# Mutating a minibinder against the putative HNH nuclease YajD

The target was the putative HNH nuclease YajD from Macrococcus.

Target sequence: MSFFIGVIRVALYNQCAKTMCRELVEKPHKYCEKHRKDTTEREYNKNRYKYSKEYLAFYNSAIWRKKRNKIKRRDNYQCQRCKCNGIITVGTVVDHIIPTKVNWDKRLDDDNLQLLCQSCHNVKTREDEKKYKI

Starting binder: MEEFLKWLAENDITPEDGLRFLLNLIKYFKRLAKEEPDLKEEYEKEAKQFTEAYKEYVKRYRAMKAAQ

In silico complex, binder last:
Amino acid sequence: MSFFIGVIRVALYNQCAKTMCRELVEKPHKYCEKHRKDTTEREYNKNRYKYSKEYLAFYNSAIWRKKRNKIKRRDNYQCQRCKCNGIITVGTVVDHIIPTKVNWDKRLDDDNLQLLCQSCHNVKTREDEKKYKI
Amino acid sequence: MEEFLKWLAENDITPEDGLRFLLNLIKYFKRLAKEEPDLKEEYEKEAKQFTEAYKEYVKRYRAMKAAQ
Repeated sequence: MSFFIGVIRVALYNQCAKTMCRELVEKPHKYCEKHRKDTTEREYNKNRYKYSKEYLAFYNSAIWRKKRNKIKRRDNYQCQRCKCNGIITVGTVVDHIIPTKVNWDKRLDDDNLQLLCQSCHNVKTREDEKKYKI
Repeated sequence: MEEFLKWLAENDITPEDGLRFLLNLIKYFKRLAKEEPDLKEEYEKEAKQFTEAYKEYVKRYRAMKAAQ
């Protein structure tokens, strides 16, 4: 199979490294945008970017803000872990009992939401990382 | 609010801790009103409601101490 490279401006462009592709790409890229998903490193980075973008969009959403404020009122603005220990602390973080990374479909379920202070949230986050390997 | 005051009494929370919680909560709502201006009116309403709860708690505490 021959690679027929059309006229290329050598100083500024590479030819896409995909077999039989004739697209020119600006250096230092090795693949055109169409074929960048064919690299393992590119696919890994693309998936990480897409994943974080979806989570950012959710946490910035009006529906999440409305739910968050509902849960704060439901929990009487008290940290629920502190409350269970007989300690009264203002809660400031609405926590997913089952993390969104573990079960996305429960992200808006009232039963999966609790108000925590920052300290208890940090502790719970570390517990979740160990429990769910996330 | 009445459930909160009941919880304080049932859980041996000192009046000082209860008052501190209410003051911290009022402060928190005032901060939220600045941070989320599209919800400013709602947060200011909450701050006002907890200010009234603070006043009622102080009133009940003073009445209880006077009865002792």

Every structure here was computed, and every effect on binding came from a calculated score rather than a measurement.

## Round 1: I13→M

With the loop mutation I13→M, the binder was predicted to bind far worse than the starting design, which remained the template (the best design so far). Binder I13 had rested against target I88, whereas the mutant could not be placed reliably. A compact, branched side chain may suit that hydrophobic contact better than flexible methionine.

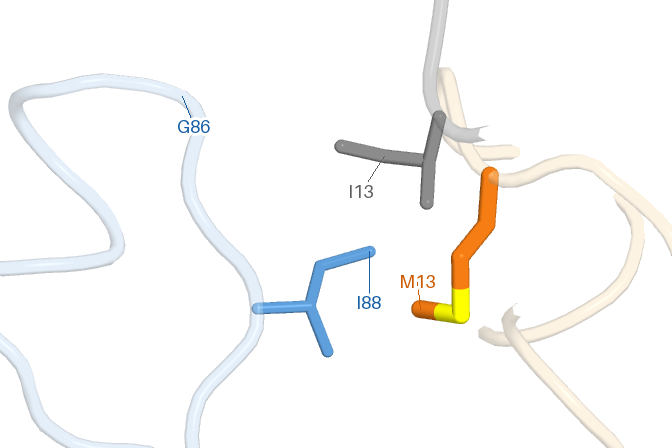
Binder I13→M beside target G86 and I88, with the old side chain gray, the new one orange and target residues blue. Each close-up shows one of several predicted models, with close polar atoms joined by dashes; only those that persist from model to model count as bonds in the text.

## Round 2: N24→E, F50→Y

N24→E in helix 2 and F50→Y in helix 3 gave a better predicted binder, which became the template. Binder residue 24 only grazed target V90 before and after, and Y50 touched target Y77 more lightly than F50 had. These contacts did not explain the gain.

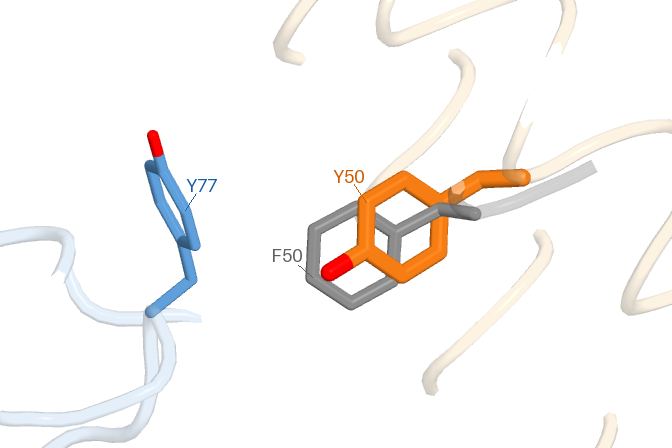
Binder F50→Y beside target Y77.

## Round 3: F21→N, E36→Y

Combining F21→N with E36→Y made binding far less likely, by the model, and neither was kept. Binder F21 had lain against target Q78, I88, T89 and V90, while E36 had formed salt bridges with target R65 and R68. No dependable pose emerged, plausibly because small, polar asparagine could not cover the ring's patch, tyrosine lacked the negative charge, or both.

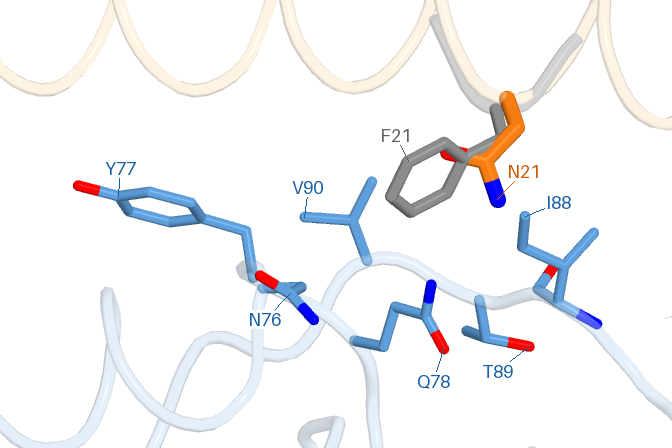
Binder F21→N, laid onto the earlier pose, near target Y77, Q78 and I88 to V90.

## Round 4: T14→Q, A47→E

The design carrying T14→Q and A47→E was superior by the score and replaced the template. Neither position, one in a loop and one in helix 3, touched the target steadily before or after. The benefit may have been indirect: binder F21 gained contact with target Y77, and binder E42 gained a hydrogen bond to target N69 and a salt bridge with R73.

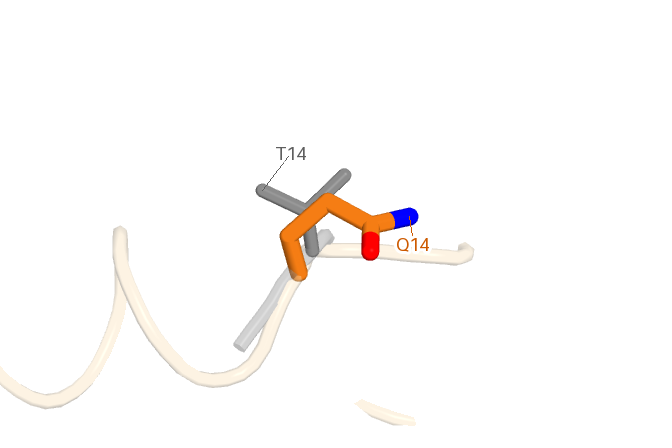
Binder T14→Q, with no target residue near enough to draw.

## Round 5: Y43→S, E46→Q

Y43→S and E46→Q, both in helix 3, produced a far poorer predicted binder and were dropped. Binder Y43 had hydrogen-bonded to target R68, but serine made no lasting contact. Binder E46 had nestled against target R73 and Y77, with a salt bridge to the first and a hydrogen bond to the second; neutral glutamine only brushed them. Binder I13, Y28 and E36 also lost contacts, suggesting a wider loosening.

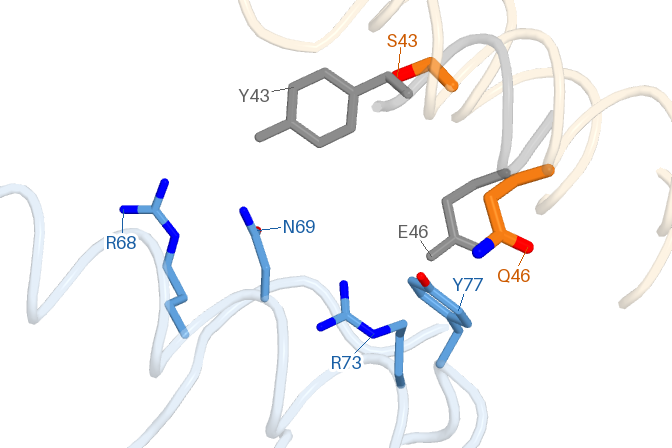
Binder E46→Q and Y43→S with target R68, N69, R73 and Y77.

## Round 6: F4→E, D17→I, D38→Y

After F4→E, D17→I and D38→Y, the binder was expected to be weaker, so the template stood. Binder F4 had leaned on target I88, while E4 merely skimmed target R73. Binder I17 now pressed on I88, and Y38 lay against target R65 in place of a salt bridge. Binder E36 also lost its bridge to R65. The new nonpolar contacts apparently did not make up for the lost ring and charge pairs.

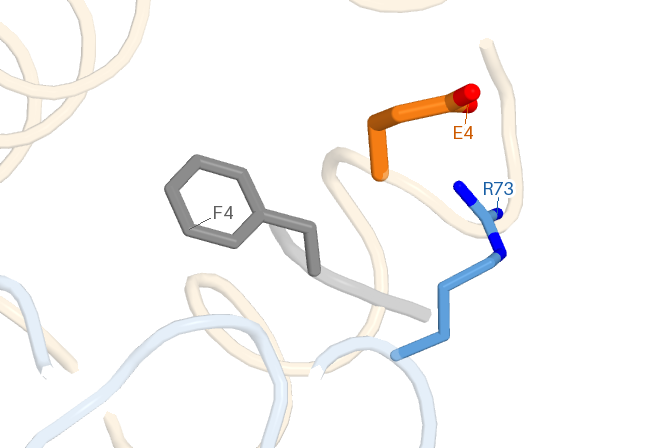
Binder F4→E near target R73, with the old binder laid onto the new pose.

## Round 7: E3→Q, E36→L, Y50→L

The mutant with E3→Q, E36→L and Y50→L was far inferior by the score and was discarded. Its placement on the target was uncertain. In the template, binder E3 had no stable contact, E36 paired with target R65 and R68, and Y50 sat against target Y77. Leucine cannot form salt bridges, a possible cause that this combination did not isolate.

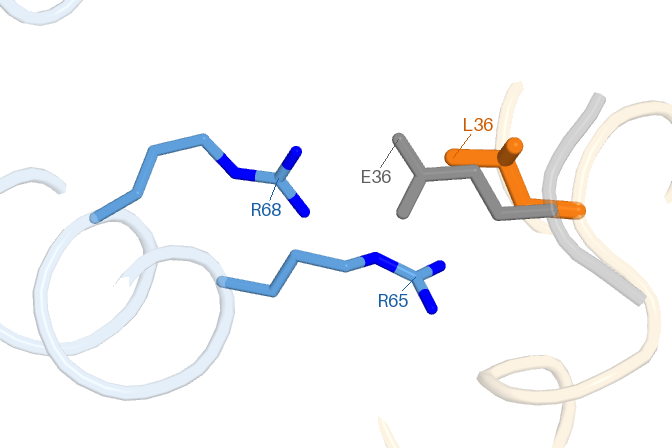
Binder E36→L, laid onto the earlier pose, with target R65 and R68.

## Round 8: I13→Q, E24→N, K55→Y

With I13→Q, E24→N and K55→Y, the design was predicted to bind worse, and the template was retained. Polar Q13 gave up target I88 and just reached target G86, while binder F4 and W7 lost I88 too. Binder residue 24 still grazed target V90, and residue 55 stayed out of contact. Uncovering hydrophobic I88 seemed the likeliest cost.

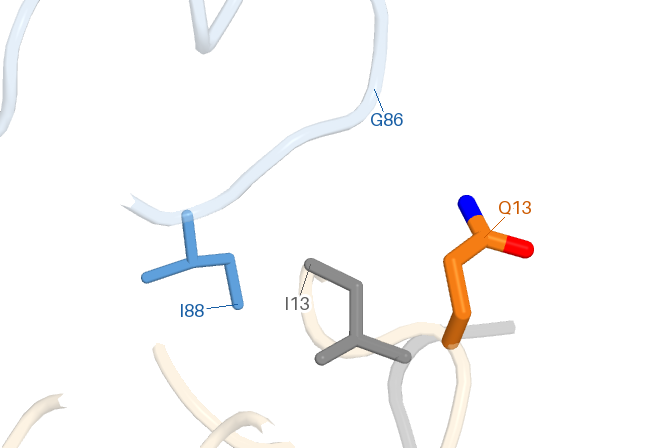
Binder I13→Q beside target G86 and I88.

## Round 9: N11→P, E24→I, E36→Q

N11→P, E24→I and E36→Q left the design much less likely to bind, by the model, and were set aside. Binder P11 lost a faint contact with target G86, I24 hardly met target V90, and Q36 lost both salt bridges to target R65 and R68. Binder F4 and I13 also came off target I88. The missing charge, or proline disturbing helix 1, may have contributed.

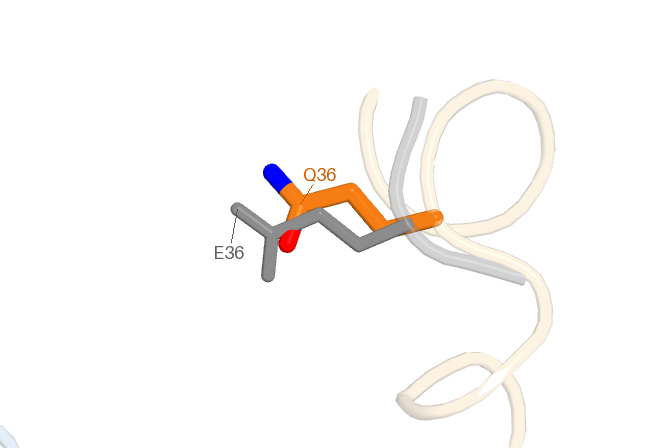
Binder E36→Q, with the old binder laid onto the new pose and no target residue close enough to draw.

## Round 10: E36→L, Y50→S

Pairing E36→L with Y50→S yielded a much poorer predicted binder, leaving the template unchanged. The binder sat differently on the target, and neither new residue held a contact. Losing the salt bridges to target R65 and R68, the ring contact with target Y77, or both may have let it shift.

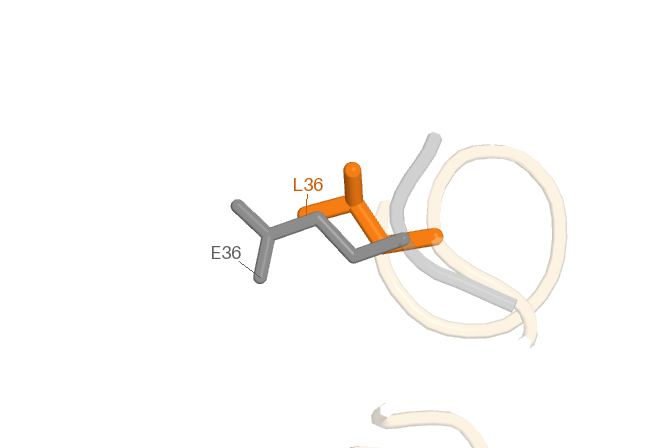
Binder E36→L, with the old binder overlaid on the new pose and no target residue within drawing range.

## Round 11: G18→V

G18→V alone was predicted to improve binding and entered the template. Glycine in binder helix 2 had made no steady contact, whereas valine lightly touched target I88. Binder F4 also gained contact with target Q78, and binder N11 with target G86. Valine may have extended the hydrophobic surface around I88, or steadied the helix by replacing flexible glycine.

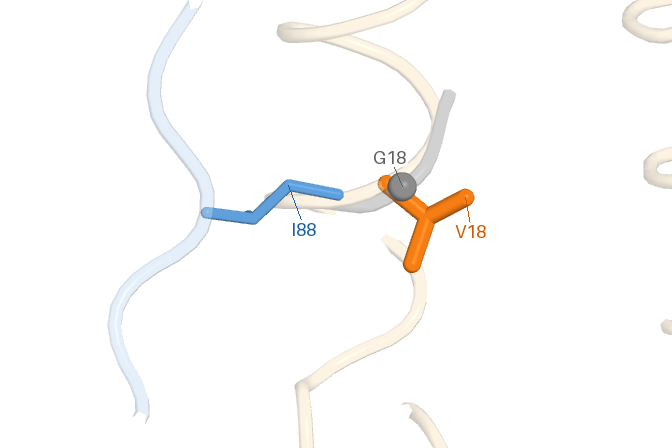
Binder G18→V beside target I88.

## Round 12: D12→N, I13→A, Y50→K

The combination D12→N, I13→A and Y50→K was inferior by the score and was not adopted. Binder residue 12 remained out of contact, and K50 still lay against target Y77. Short A13, however, scarcely reached target I88, which binder F4 also lost. As in rounds 1 and 8, replacing isoleucine may have spoiled the fit there.

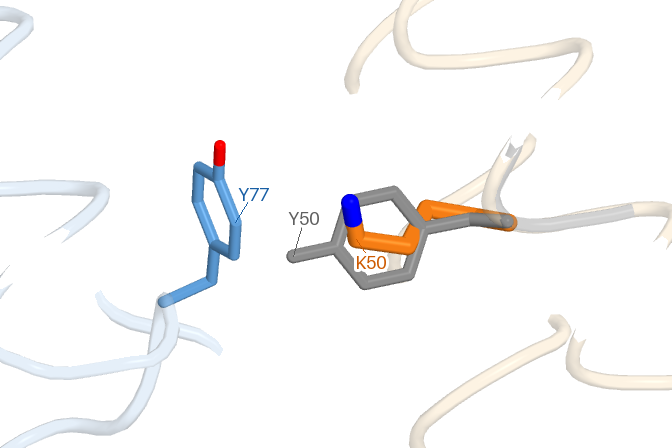
Binder Y50→K beside target Y77, with the old binder laid onto the new pose.

## Round 13: D12→N, I26→K, Y28→F

With D12→N, I26→K and Y28→F, the design was expected to be a stronger binder and became the template. Binder residues 12 and 26 had no stable target contact in either form. Binder F28 traded tyrosine's hydrogen bond to target K72 for packing against K72 and Y77, while keeping target T92. A nonpolar ring may fit this spot better, although its effect was not isolated.

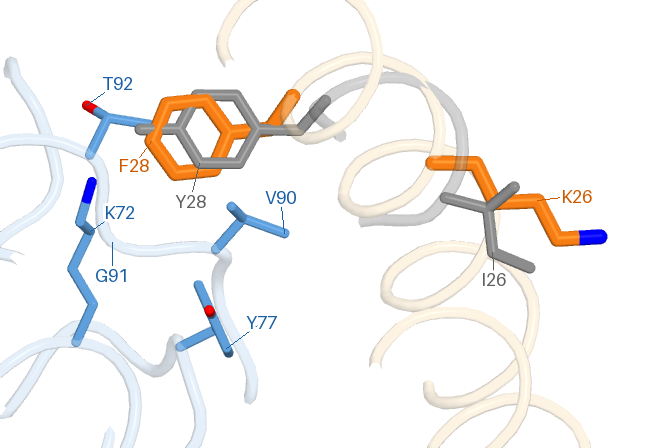
Binder Y28→F and I26→K with target K72, Y77 and V90 to T92.

## Round 14: F21→L, E24→D, L25→M

The helix 2 mutations F21→L, E24→D and L25→M made predicted binding far worse and were rejected. The mutant had no trustworthy pose. Binder F21 had spanned target Y77, Q78 and I88 to V90, L25 had met target Y77 and V90, and E24 had only grazed V90. Since leucine and methionine are also nonpolar, this patch probably depended on shape as well as hydrophobicity.

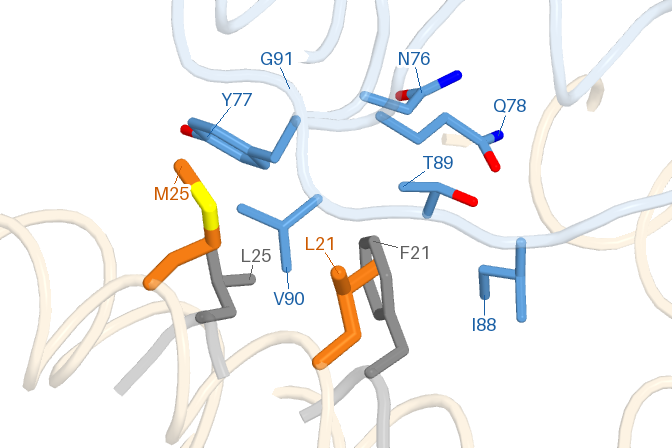
Binder F21→L and L25→M with target N76 to Q78 and I88 to G91.

## Round 15: Y50→S

Y50→S was about level with the template by the score and was not carried forward. Binder Y50 had contacted target N76 and Y77, hydrogen-bonding to N76; serine only brushed Y77. New hydrogen bonds from binder W7 and Y54 to the target backbone, at K83 and N76 respectively, may have compensated. This pointed toward E36→L as the main cost in round 10, though the template had since changed.

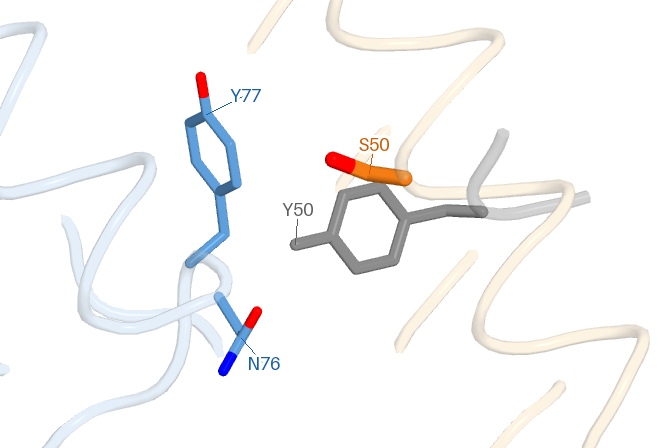
Binder Y50→S beside target N76 and Y77.

## Round 16: W7→F, E24→D, E46→Q

W7→F, E24→D and E46→Q left the design about as likely to bind, by the model, and the template stayed. Binder F7 kept target Q78, K83 and G86 but lost I88, while D24 settled against target V90. Binder Q46 preserved glutamate's contacts with target R73 and Y77, including the hydrogen bond. Charge at 46 thus seemed dispensable in this template, where it formed no salt bridge.

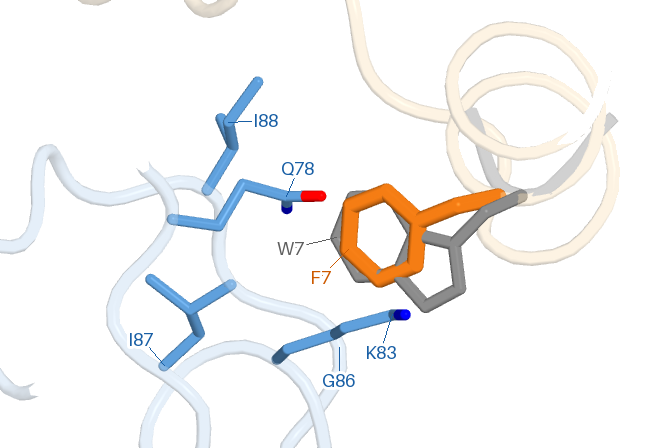
Binder W7→F with target Q78, K83 and G86 to I88.

## Round 17: L25→F, Y43→V

The mutant with L25→F and Y43→V was expected to be a far weaker binder and was not kept. Binder F25 retained target Y77 but lost V90, and V43 lost tyrosine's light contacts with target N69 and Y77. The ring may have been too bulky at 25, or the smaller residue at 43 may have unsettled the binder, as it might have in round 5.

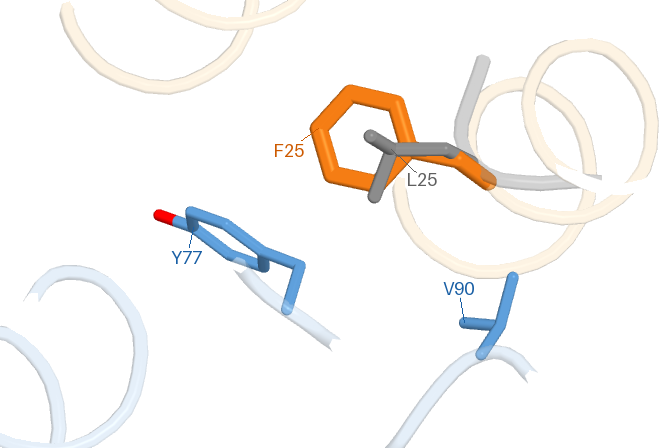
Binder L25→F beside target Y77 and V90.

## The final design

The best design came from round 13 and was predicted to bind far better than the start, with a confidently modelled interface. It carried D12→N, T14→Q, G18→V, N24→E, I26→K, Y28→F, A47→E and F50→Y.

Final binder: MEEFLKWLAENNIQPEDVLRFLLELKKFFKRLAKEEPDLKEEYEKEEKQYTEAYKEYVKRYRAMKAAQ

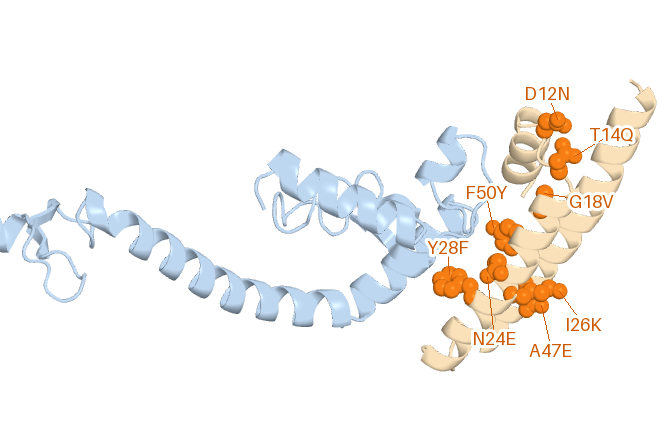
The whole final complex, with the target pale blue, the binder pale orange and side chains that differ from the start as orange spheres.

## What this target wants from a binder

The predictions favored close-fitting hydrophobic cover over two neighboring patches. Binder F4, W7 and I13 surrounded target I88, with V18 at the edge. Binder F21, L25, F28 and F29 covered target Y77 and the stretch from I88 to T92. Isoleucine at 13, valine at 18, leucine at 25 and aromatic rings at the other positions were the preferred set.

Beside this core, the predictions favored an acidic residue at binder 36, facing target R65 and R68, and a hydrogen-bonding side chain at 46, facing target R73 and Y77. Serine at binder 50 was tolerated, as was the combination of F7, D24 and Q46.

The changes to avoid were polar or shortened side chains around target I88, reshaping binder F21 and L25, removing the charge at 36, and shrinking Y43. Every design that replaced I13, F21, L25, E36 or Y43 was a poorer predicted binder, although among these only I13 was mutated on its own.